Side-chain swaps in an antibody against a Collinsella immunity protein

The target is an Immunity protein 35 domain-containing protein from Collinsella: MLTLEEAIKPILEEEAVDGYGPVCAYEGKYHWFVGFGFDGKMAPGDTPYAIDKETGKIDFFPIPFFLRGESPSAIELEMEKAHEVKIQ

The starting antibody Fv, numbered sequentially along each chain, is: VH: EVQLVESGGGLVQPGGSLRLSCAASGFPIGPYWIHWVRQAPGKGLEWVASIFSGAGSTSYADSVKGRFTISADTSKNTAYLQMNSLRAEDTAVYYCARALYARTSSGVQTLLYYWGQGTLVTVSS VL: DIQMTQSPSSLSASVGDRVTITCRASQSDAGIYVAWYQQKPGKAPKLLIYSDSNLLSGVPSRFSGSRSGTDFTLTISSLQPEDFATYYCQQSGKTAPFTFGQGTKVELK

Computed backbone of the complex, before any changes:
Amino acid sequence: MLTLEEAIKPILEEEAVDGYGPVCAYEGKYHWFVGFGFDGKMAPGDTPYAIDKETGKIDFFPIPFFLRGESPSAIELEMEKAHEVKIQ
Amino acid sequence: EVQLVESGGGLVQPGGSLRLSCAASGFPIGPYWIHWVRQAPGKGLEWVASIFSGAGSTSYADSVKGRFTISADTSKNTAYLQMNSLRAEDTAVYYCARALYARTSSGVQTLLYYWGQGTLVTVSS
Amino acid sequence: DIQMTQSPSSLSASVGDRVTITCRASQSDAGIYVAWYQQKPGKAPKLLIYSDSNLLSGVPSRFSGSRSGTDFTLTISSLQPEDFATYYCQQSGKTAPFTFGQGTKVELK
Repeated sequence: MLTLEEAIKPILEEEAVDGYGPVCAYEGKYHWFVGFGFDGKMAPGDTPYAIDKETGKIDFFPIPFFLRGESPSAIELEMEKAHEVKIQ
Repeated sequence: EVQLVESGGGLVQPGGSLRLSCAASGFPIGPYWIHWVRQAPGKGLEWVASIFSGAGSTSYADSVKGRFTISADTSKNTAYLQMNSLRAEDTAVYYCARALYARTSSGVQTLLYYWGQGTLVTVSS
Repeated sequence: DIQMTQSPSSLSASVGDRVTITCRASQSDAGIYVAWYQQKPGKAPKLLIYSDSNLLSGVPSRFSGSRSGTDFTLTISSLQPEDFATYYCQQSGKTAPFTFGQGTKVELK
């Protein structure tokens, strides 16, 4: 299982922009849910990344109704039960 | 079950203040944007303000900047809209809404799927 | 900011009619998407369509959405009694403001 720090590292390397970084984090059963932004702020309407705790893959939140007849998605249900964790 | 319930509407004089509440259940509000959208009588929908309380991020429509303040209390799972210096044109039904989480390879969309019933604010002398 | 100009402001129609509602975005930005909402009197809006043309689960197939450039269209192929309502388009892609069209009231003739 990846730690939160290990999970966000690839995103920070890809987005090496001054002031950009994690601003909030939540722990689900299978994912880290991490919001990113500038100067501690998320852009309005942005959503957290869902990062697989085992693989580090970024899973997209499918709009539940893209998958017709399956709503809400498993990731959305997991996020609804996630708990806040501190970011250093 | 996701649910949003607005309260705190009422009759207020111009220049007065009012605080609206949006009580959420079925999800924790911290990791979600909560939006206020208002509708003047017989008029269309107008976005007012949004908060992502887990990151302390807020945004306001130009029509309310400096007069309205959006906030949240995650321990009560409730968002608030503090409305100061009220004007007649602020008369509306105020809805709170939560978007679906909609991050795809093509980007992020704000899709207001969960709505409360609304609370009426009347600004009149 | 992207303004959404919706037309017509109202229309009268009979059950079985084909109804078309148009929304025009003020700009042709990449990443602009339109959602459509239905609202009945005394109720909150209900999301019908997202990403211009995708129906939410449970929305009848008589509803459809399309896009041509900056023009977005909601079509009801055969109007039913429960479809008499006000319809709004919304710019749903970019960050705030999340602007709405002014609405189209569909009334029974």

Every structure and effect described here comes from comparing computed predictions, not from measurement.

Swap in H:S59K (H: and L: mark the antibody's heavy and light chains, while target residues have no prefix) and predicted binding ends up far weaker. H:Ser59 rests against Pro44, whereas the lysine mutant has no reliable placement on the target. A long, charged side chain may fit poorly beside this proline. The starting design remains the reference, meaning the best design so far.

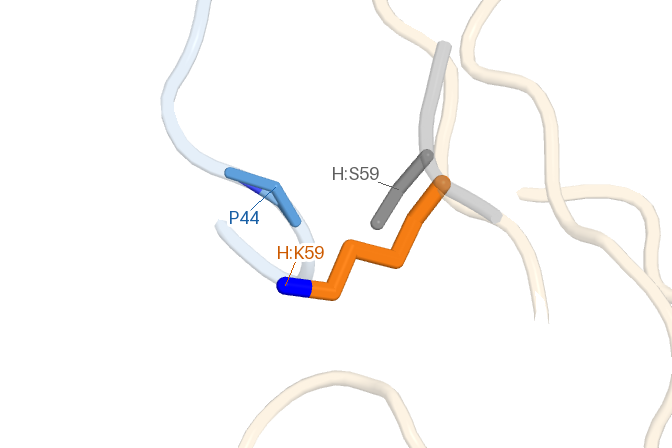
H:S59K beside Pro44, with the old side chain in gray, the new one in orange and the target in blue. These views use one predicted model apiece and draw its polar contacts as dashes; a bond that most other predictions lack is treated as absent in the text.

Due to H:S59H/H:T104F/H:Y114H, the modelled interaction is undermined. In the reference, H:Ser59 meets Pro44, H:Thr104 meets Ile63 and H:Tyr114 grazes Glu76. The mutant's binding mode is uncertain. Crowding near Pro44 is again possible, but any of the three swaps could be responsible.

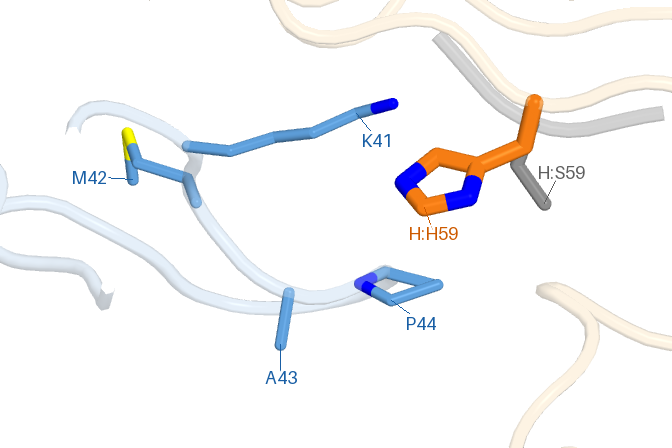
H:S59H beside target residues Lys41 through Pro44.

H:G26D/H:Y32L/H:L100Y: predicted binding holds about steady, and the reference stays. H:Asp26 only brushes Glu80, as glycine does. H:Tyr100 reaches Pro64 and Phe66, but H:Leu32 keeps little of the original tyrosine's contact with Met79. The antibody also shifts, drawing H:Tyr101 away from Pro48 and Phe61, so gains and losses may cancel.

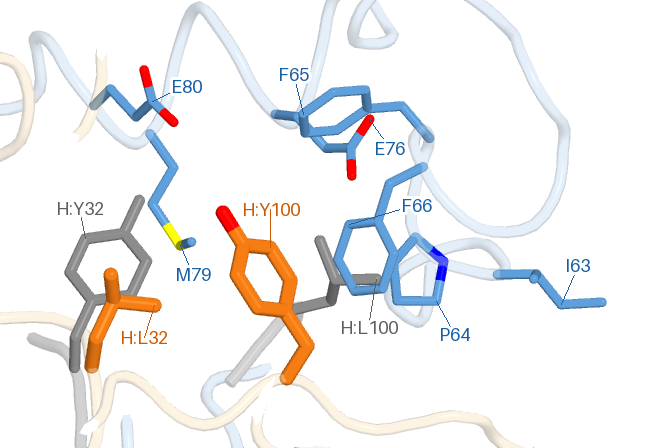
H:L100Y and H:Y32L with target residues including Pro64, Phe66 and Met79.

Swap in H:W33K/H:F52M/H:R103Y and the antibody is predicted to be a far weaker binder. H:Trp33 normally covers the loop from Met42 to Gly45 and hydrogen-bonds to the Asp46 backbone. H:Phe52 lies against Cys24, Met42 and Pro48, while H:Arg103 forms a salt bridge with Asp46. The mutant finds no convincing fit, plausibly because so much aromatic cover of this loop disappears at once.

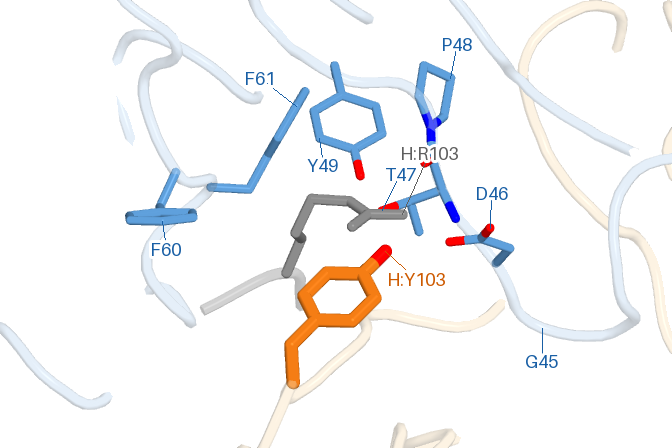
H:R103Y, overlaid on the reference pose, near Asp46, Thr47, Tyr49 and Phe60.

Due to H:G56S/H:S57L/H:L100K, the computed interaction is severely undermined. H:Gly56 has no lasting contact, H:Ser57 hydrogen-bonds to the Met42 backbone, and H:Leu100 skims Ile63 and Glu76. Leucine lacks serine's hydroxyl, and lysine brings charge toward a largely nonpolar patch. Either could hurt, but the mutant's structure is too uncertain to tell.

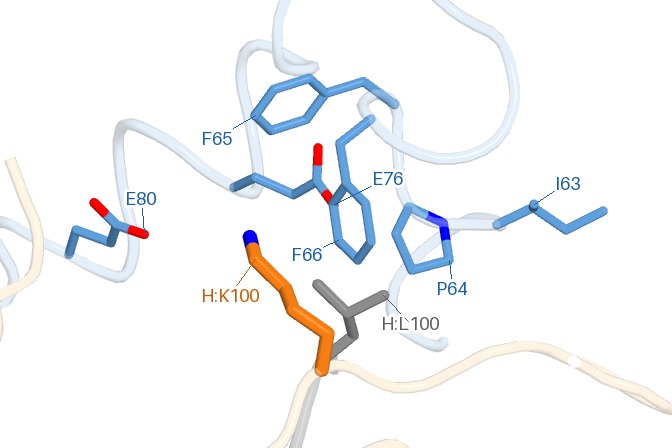
H:L100K near Ile63, Pro64, Phe66 and Glu76.

H:Y32E/H:F52L/H:A55G: predicted binding deteriorates sharply versus the reference. The original side chains all touch hydrophobic groups, H:Tyr32 at Met79 and both H:Phe52 and H:Ala55 around Met42. No dependable complex emerges. The swaps probably thin this packing, and glutamate may also be repelled by Glu76 and Glu80.

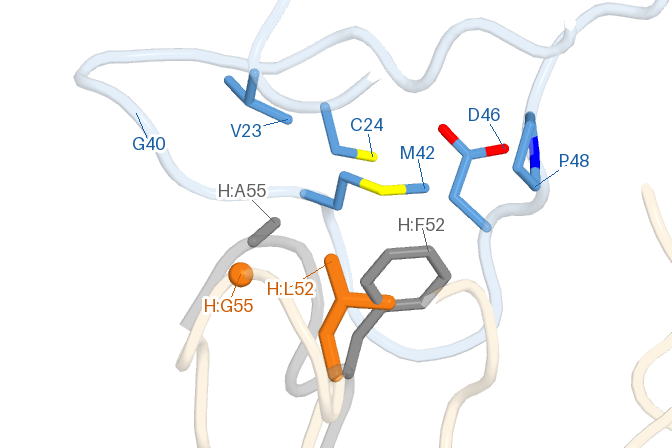
H:F52L and H:A55G, overlaid on the reference pose, near Val23, Cys24, Met42 and Pro48.

Swap in H:G54S/H:Y101I/H:Y113W and the antibody ends up a far stronger predicted binder. H:Ser54 turns glycine's glancing contacts into packing against Cys24 and a hydrogen bond to Tyr26. H:Trp113 reaches Phe66 and Leu67, where tyrosine has no steady contact. H:Ile101 keeps Thr47 but gives up Pro48, Phe61 and Met79, and the salt bridge from H:Arg98 to Glu76 is lost. The gains apparently outweigh the losses, and this mutant becomes the reference.

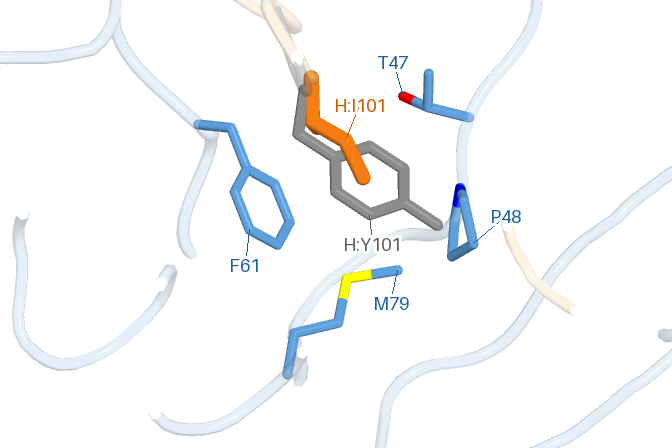
H:Y101I among Thr47, Pro48, Phe61 and Met79.

Due to the reversal H:W113Y, the predicted interaction is greatly weakened. Tyrosine still touches Phe66 but misses Leu67, and the backbone hydrogen bond between L:Ser57 and Leu67 goes too. This lone swap shows that tryptophan matters in this design, probably because its larger ring system spans both hydrophobic residues. H:Trp113 stays.

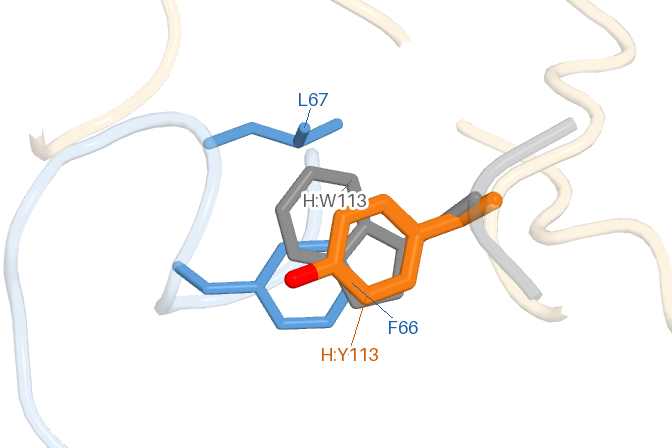
H:W113Y next to Phe66 and Leu67.

H:G30K/L:Y50L/L:F98S: modelled binding falls far below the reference. Beforehand, framework residue L:Tyr50 leans on Arg68, H:Gly30 grazes Tyr26 and L:Phe98 has no consistent target contact. The mutant cannot be placed reliably, and these modest contacts do not explain so large a drop.

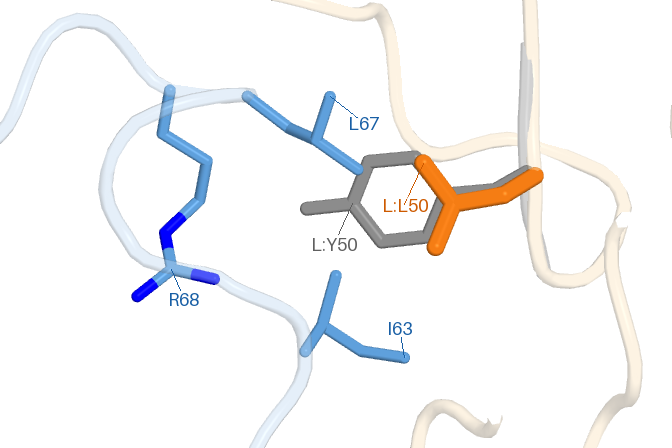
L:Y50L, overlaid on the reference pose, near Ile63, Leu67 and Arg68.

Swap in H:P28W/H:R103Q/L:K94M and expected binding ends up much weaker. In the reference, H:Pro28 sits against Glu80 and L:Lys94 skims Pro44, while H:Arg103 hydrogen-bonds to the Thr47 backbone and lies along Tyr49 and Phe60. With no trustworthy geometry for the mutant, the cause remains open.

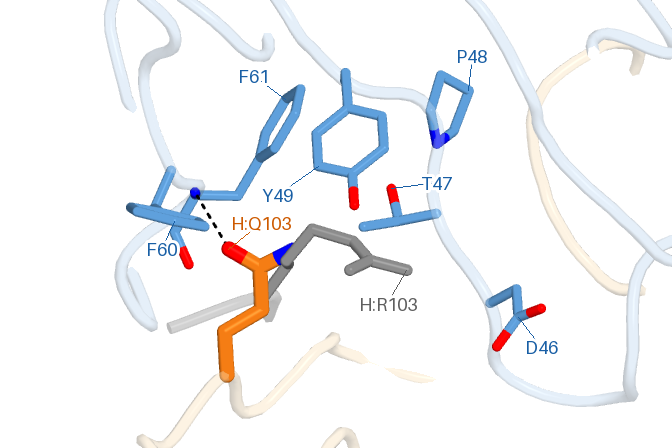
H:R103Q near Asp46, Thr47, Tyr49 and Phe60.

Due to H:P31K, the predicted interaction is reinforced. Proline simply rests on Tyr26 and Met79. Lysine keeps the Tyr26 contact, lies against Glu80 and hydrogen-bonds to the backbone of Met79, Glu80 and Ala82. Its amino group likely suits the carbonyl oxygens exposed at the end of this helix. Neighbouring H:Tyr32 gains hydrogen bonds to Glu76 and Glu80, although H:Arg98 loses its salt bridge to Glu80. The swap joins the reference.

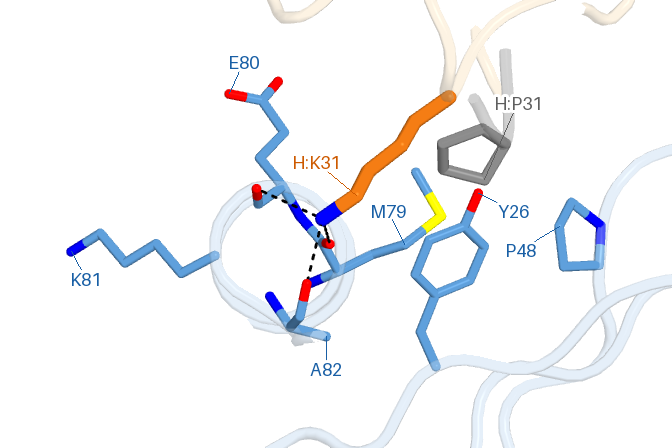
H:P31K with Tyr26, Met79, Glu80 and Ala82.

H:G26N/H:S57F/H:W113M: computed binding deteriorates steeply, leaving no well-defined complex. H:Gly26 has no steady contact to lose, but H:Ser57 bonds to the Met42 backbone and H:Trp113 covers Phe66 and Leu67. The drop agrees with earlier losses involving the latter two positions, without separating their effects.

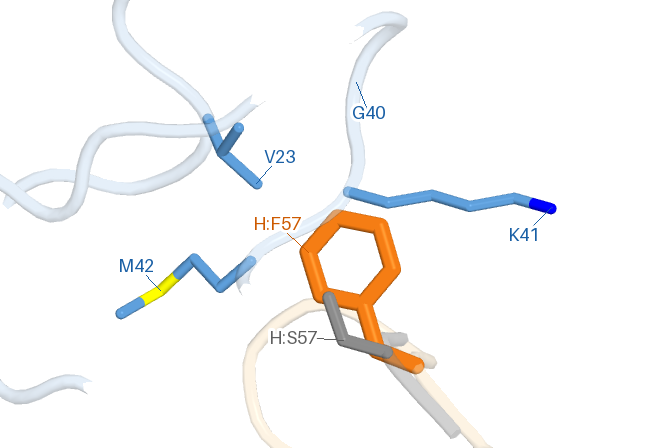
H:S57F near Val23, Gly40, Lys41 and Met42.

Swap in H:F27Y/H:G30Y/H:Y32H and the antibody is expected to bind far more weakly. H:Phe27 and H:Gly30 only brush the target, whereas H:Tyr32 nestles against Met79 and bonds to Glu76 and Glu80. The mutant's position is unresolved. Histidine may be too short for those bonds, or the tyrosine replacing glycine may lack room.

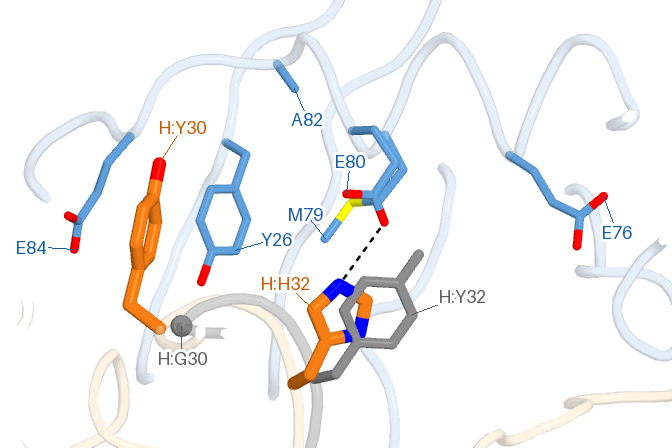
H:Y32H and H:G30Y near Tyr26, Glu76, Met79 and Glu80.

Due to H:Y32I/H:V108A/H:Y114F, the modelled interaction is badly undermined, and no credible arrangement appears. Isoleucine cannot reproduce the side-chain hydrogen bonds of H:Tyr32, and alanine offers less surface to Asp46 and Thr47 than H:Val108 does. Both are plausible costs, though H:Tyr114, which touches Phe66, also loses its hydroxyl.

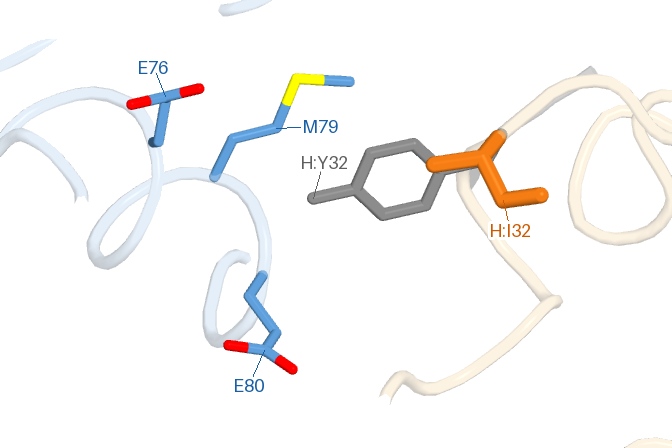
H:Y32I facing Glu76, Met79 and Glu80.

H:S54G/H:R103S/H:V108T: predicted binding improves over the reference, and all three swaps carry forward. H:Ser103 gives up arginine's salt bridge to Asp46 but keeps the backbone pairing with Phe61 and adds a side-chain hydrogen bond to that backbone. H:Thr108 retains contact with Thr47, while H:Gly54 loses the bond to Tyr26. A small polar residue may suit the site beside Phe61, but with several contacts lost, the gain is only partly explained.

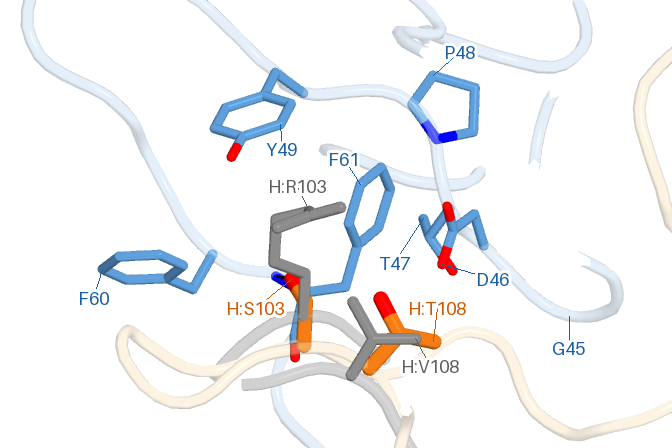
H:R103S and H:V108T near Asp46, Thr47 and Phe61.

Swap in H:F52Y/H:L100W/H:A102Y and the antibody is predicted to bind much like the reference, which is kept. H:Tyr52 meets Met42 as phenylalanine does. H:Trp100 spreads over Ile63, Pro64 and Phe66, where leucine only skims Ile63, and H:Tyr102 adds Pro62 to alanine's contact with Ile63. More contact evidently does not guarantee a better prediction.

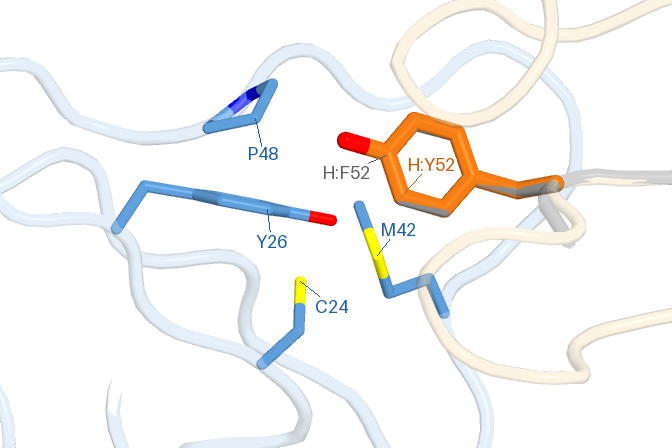
H:F52Y among Cys24, Tyr26, Met42 and Pro48.

Due to H:F52Y/H:G54S/H:A102Y, the predicted interaction is reinforced, giving a new reference. H:Tyr52 and H:Ser54 now both hydrogen-bond to Tyr26, and H:Tyr102 again covers Pro62 and Ile63. Unlike the previous mutant, this one restores H:Ser54 and keeps H:Leu100. The hydroxyls may cooperate around Tyr26, but omitting the bulky tryptophan could also contribute.

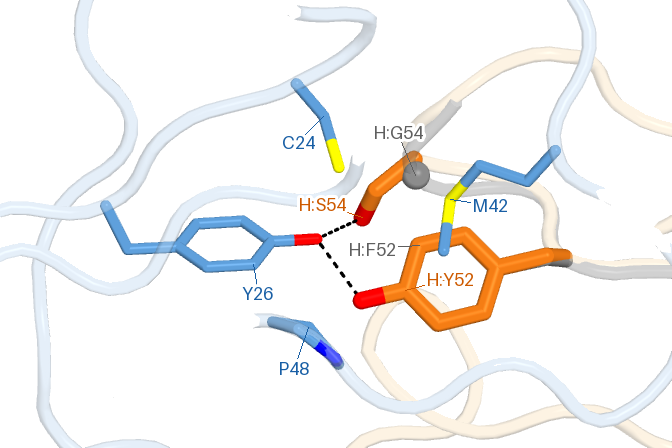
H:F52Y and H:G54S among Cys24, Tyr26, Met42 and Pro48.

This last mutant is the best overall, with a confidently modelled interface and far better predicted binding than the start. It carries H:P31K/H:F52Y/H:G54S/H:Y101I/H:A102Y/H:R103S/H:V108T/H:Y113W, and its sequence is: VH: EVQLVESGGGLVQPGGSLRLSCAASGFPIGKYWIHWVRQAPGKGLEWVASIYSSAGSTSYADSVKGRFTISADTSKNTAYLQMNSLRAEDTAVYYCARALIYSTSSGTQTLLWYWGQGTLVTVSS VL: DIQMTQSPSSLSASVGDRVTITCRASQSDAGIYVAWYQQKPGKAPKLLIYSDSNLLSGVPSRFSGSRSGTDFTLTISSLQPEDFATYYCQQSGKTAPFTFGQGTKVELK

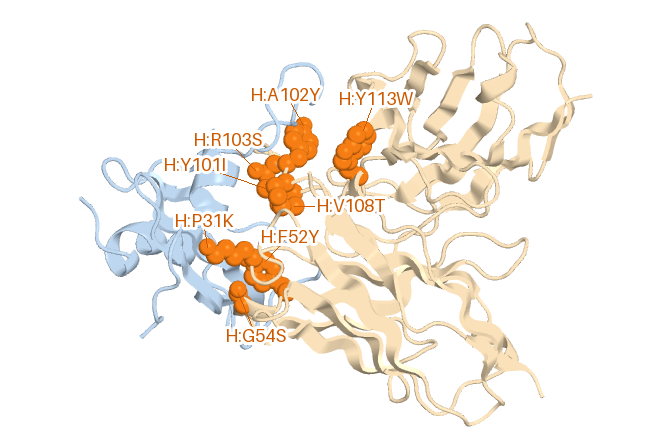
The whole final complex, with the target in pale blue, the antibody in pale orange and side chains that differ from the start as orange spheres.

Against this target, the predictions favor heavy-chain loops that combine aromatic packing with hydrogen bonds to exposed backbone. The clearest single-swap evidence supports H:Lys31 at the helix end around Met79 to Ala82, and H:Trp113 near Phe66 and Leu67, although the tryptophan is not among the final model's main contacts. H:Tyr32 offers a hydroxyl to Glu76 and Glu80, while the large ring of H:Trp33 and the small H:Ser57 and H:Ser59 hold the loop from Met42 to Asp46. Combined swaps also support hydroxyls at H:52 and H:54 facing Tyr26, an aromatic ring at H:102 over Pro62 and Ile63, and serine at H:103 beside Phe61.

The predictions disfavor lysine at H:59 and smaller side chains at H:113. Less directly, they argue against bulk at H:57, replacing H:Trp33, losing the ring at H:52, or replacing H:Tyr32 once H:Lys31 is present. Larger aromatics at H:100 add contact, but the mutants carrying them show no predicted gain.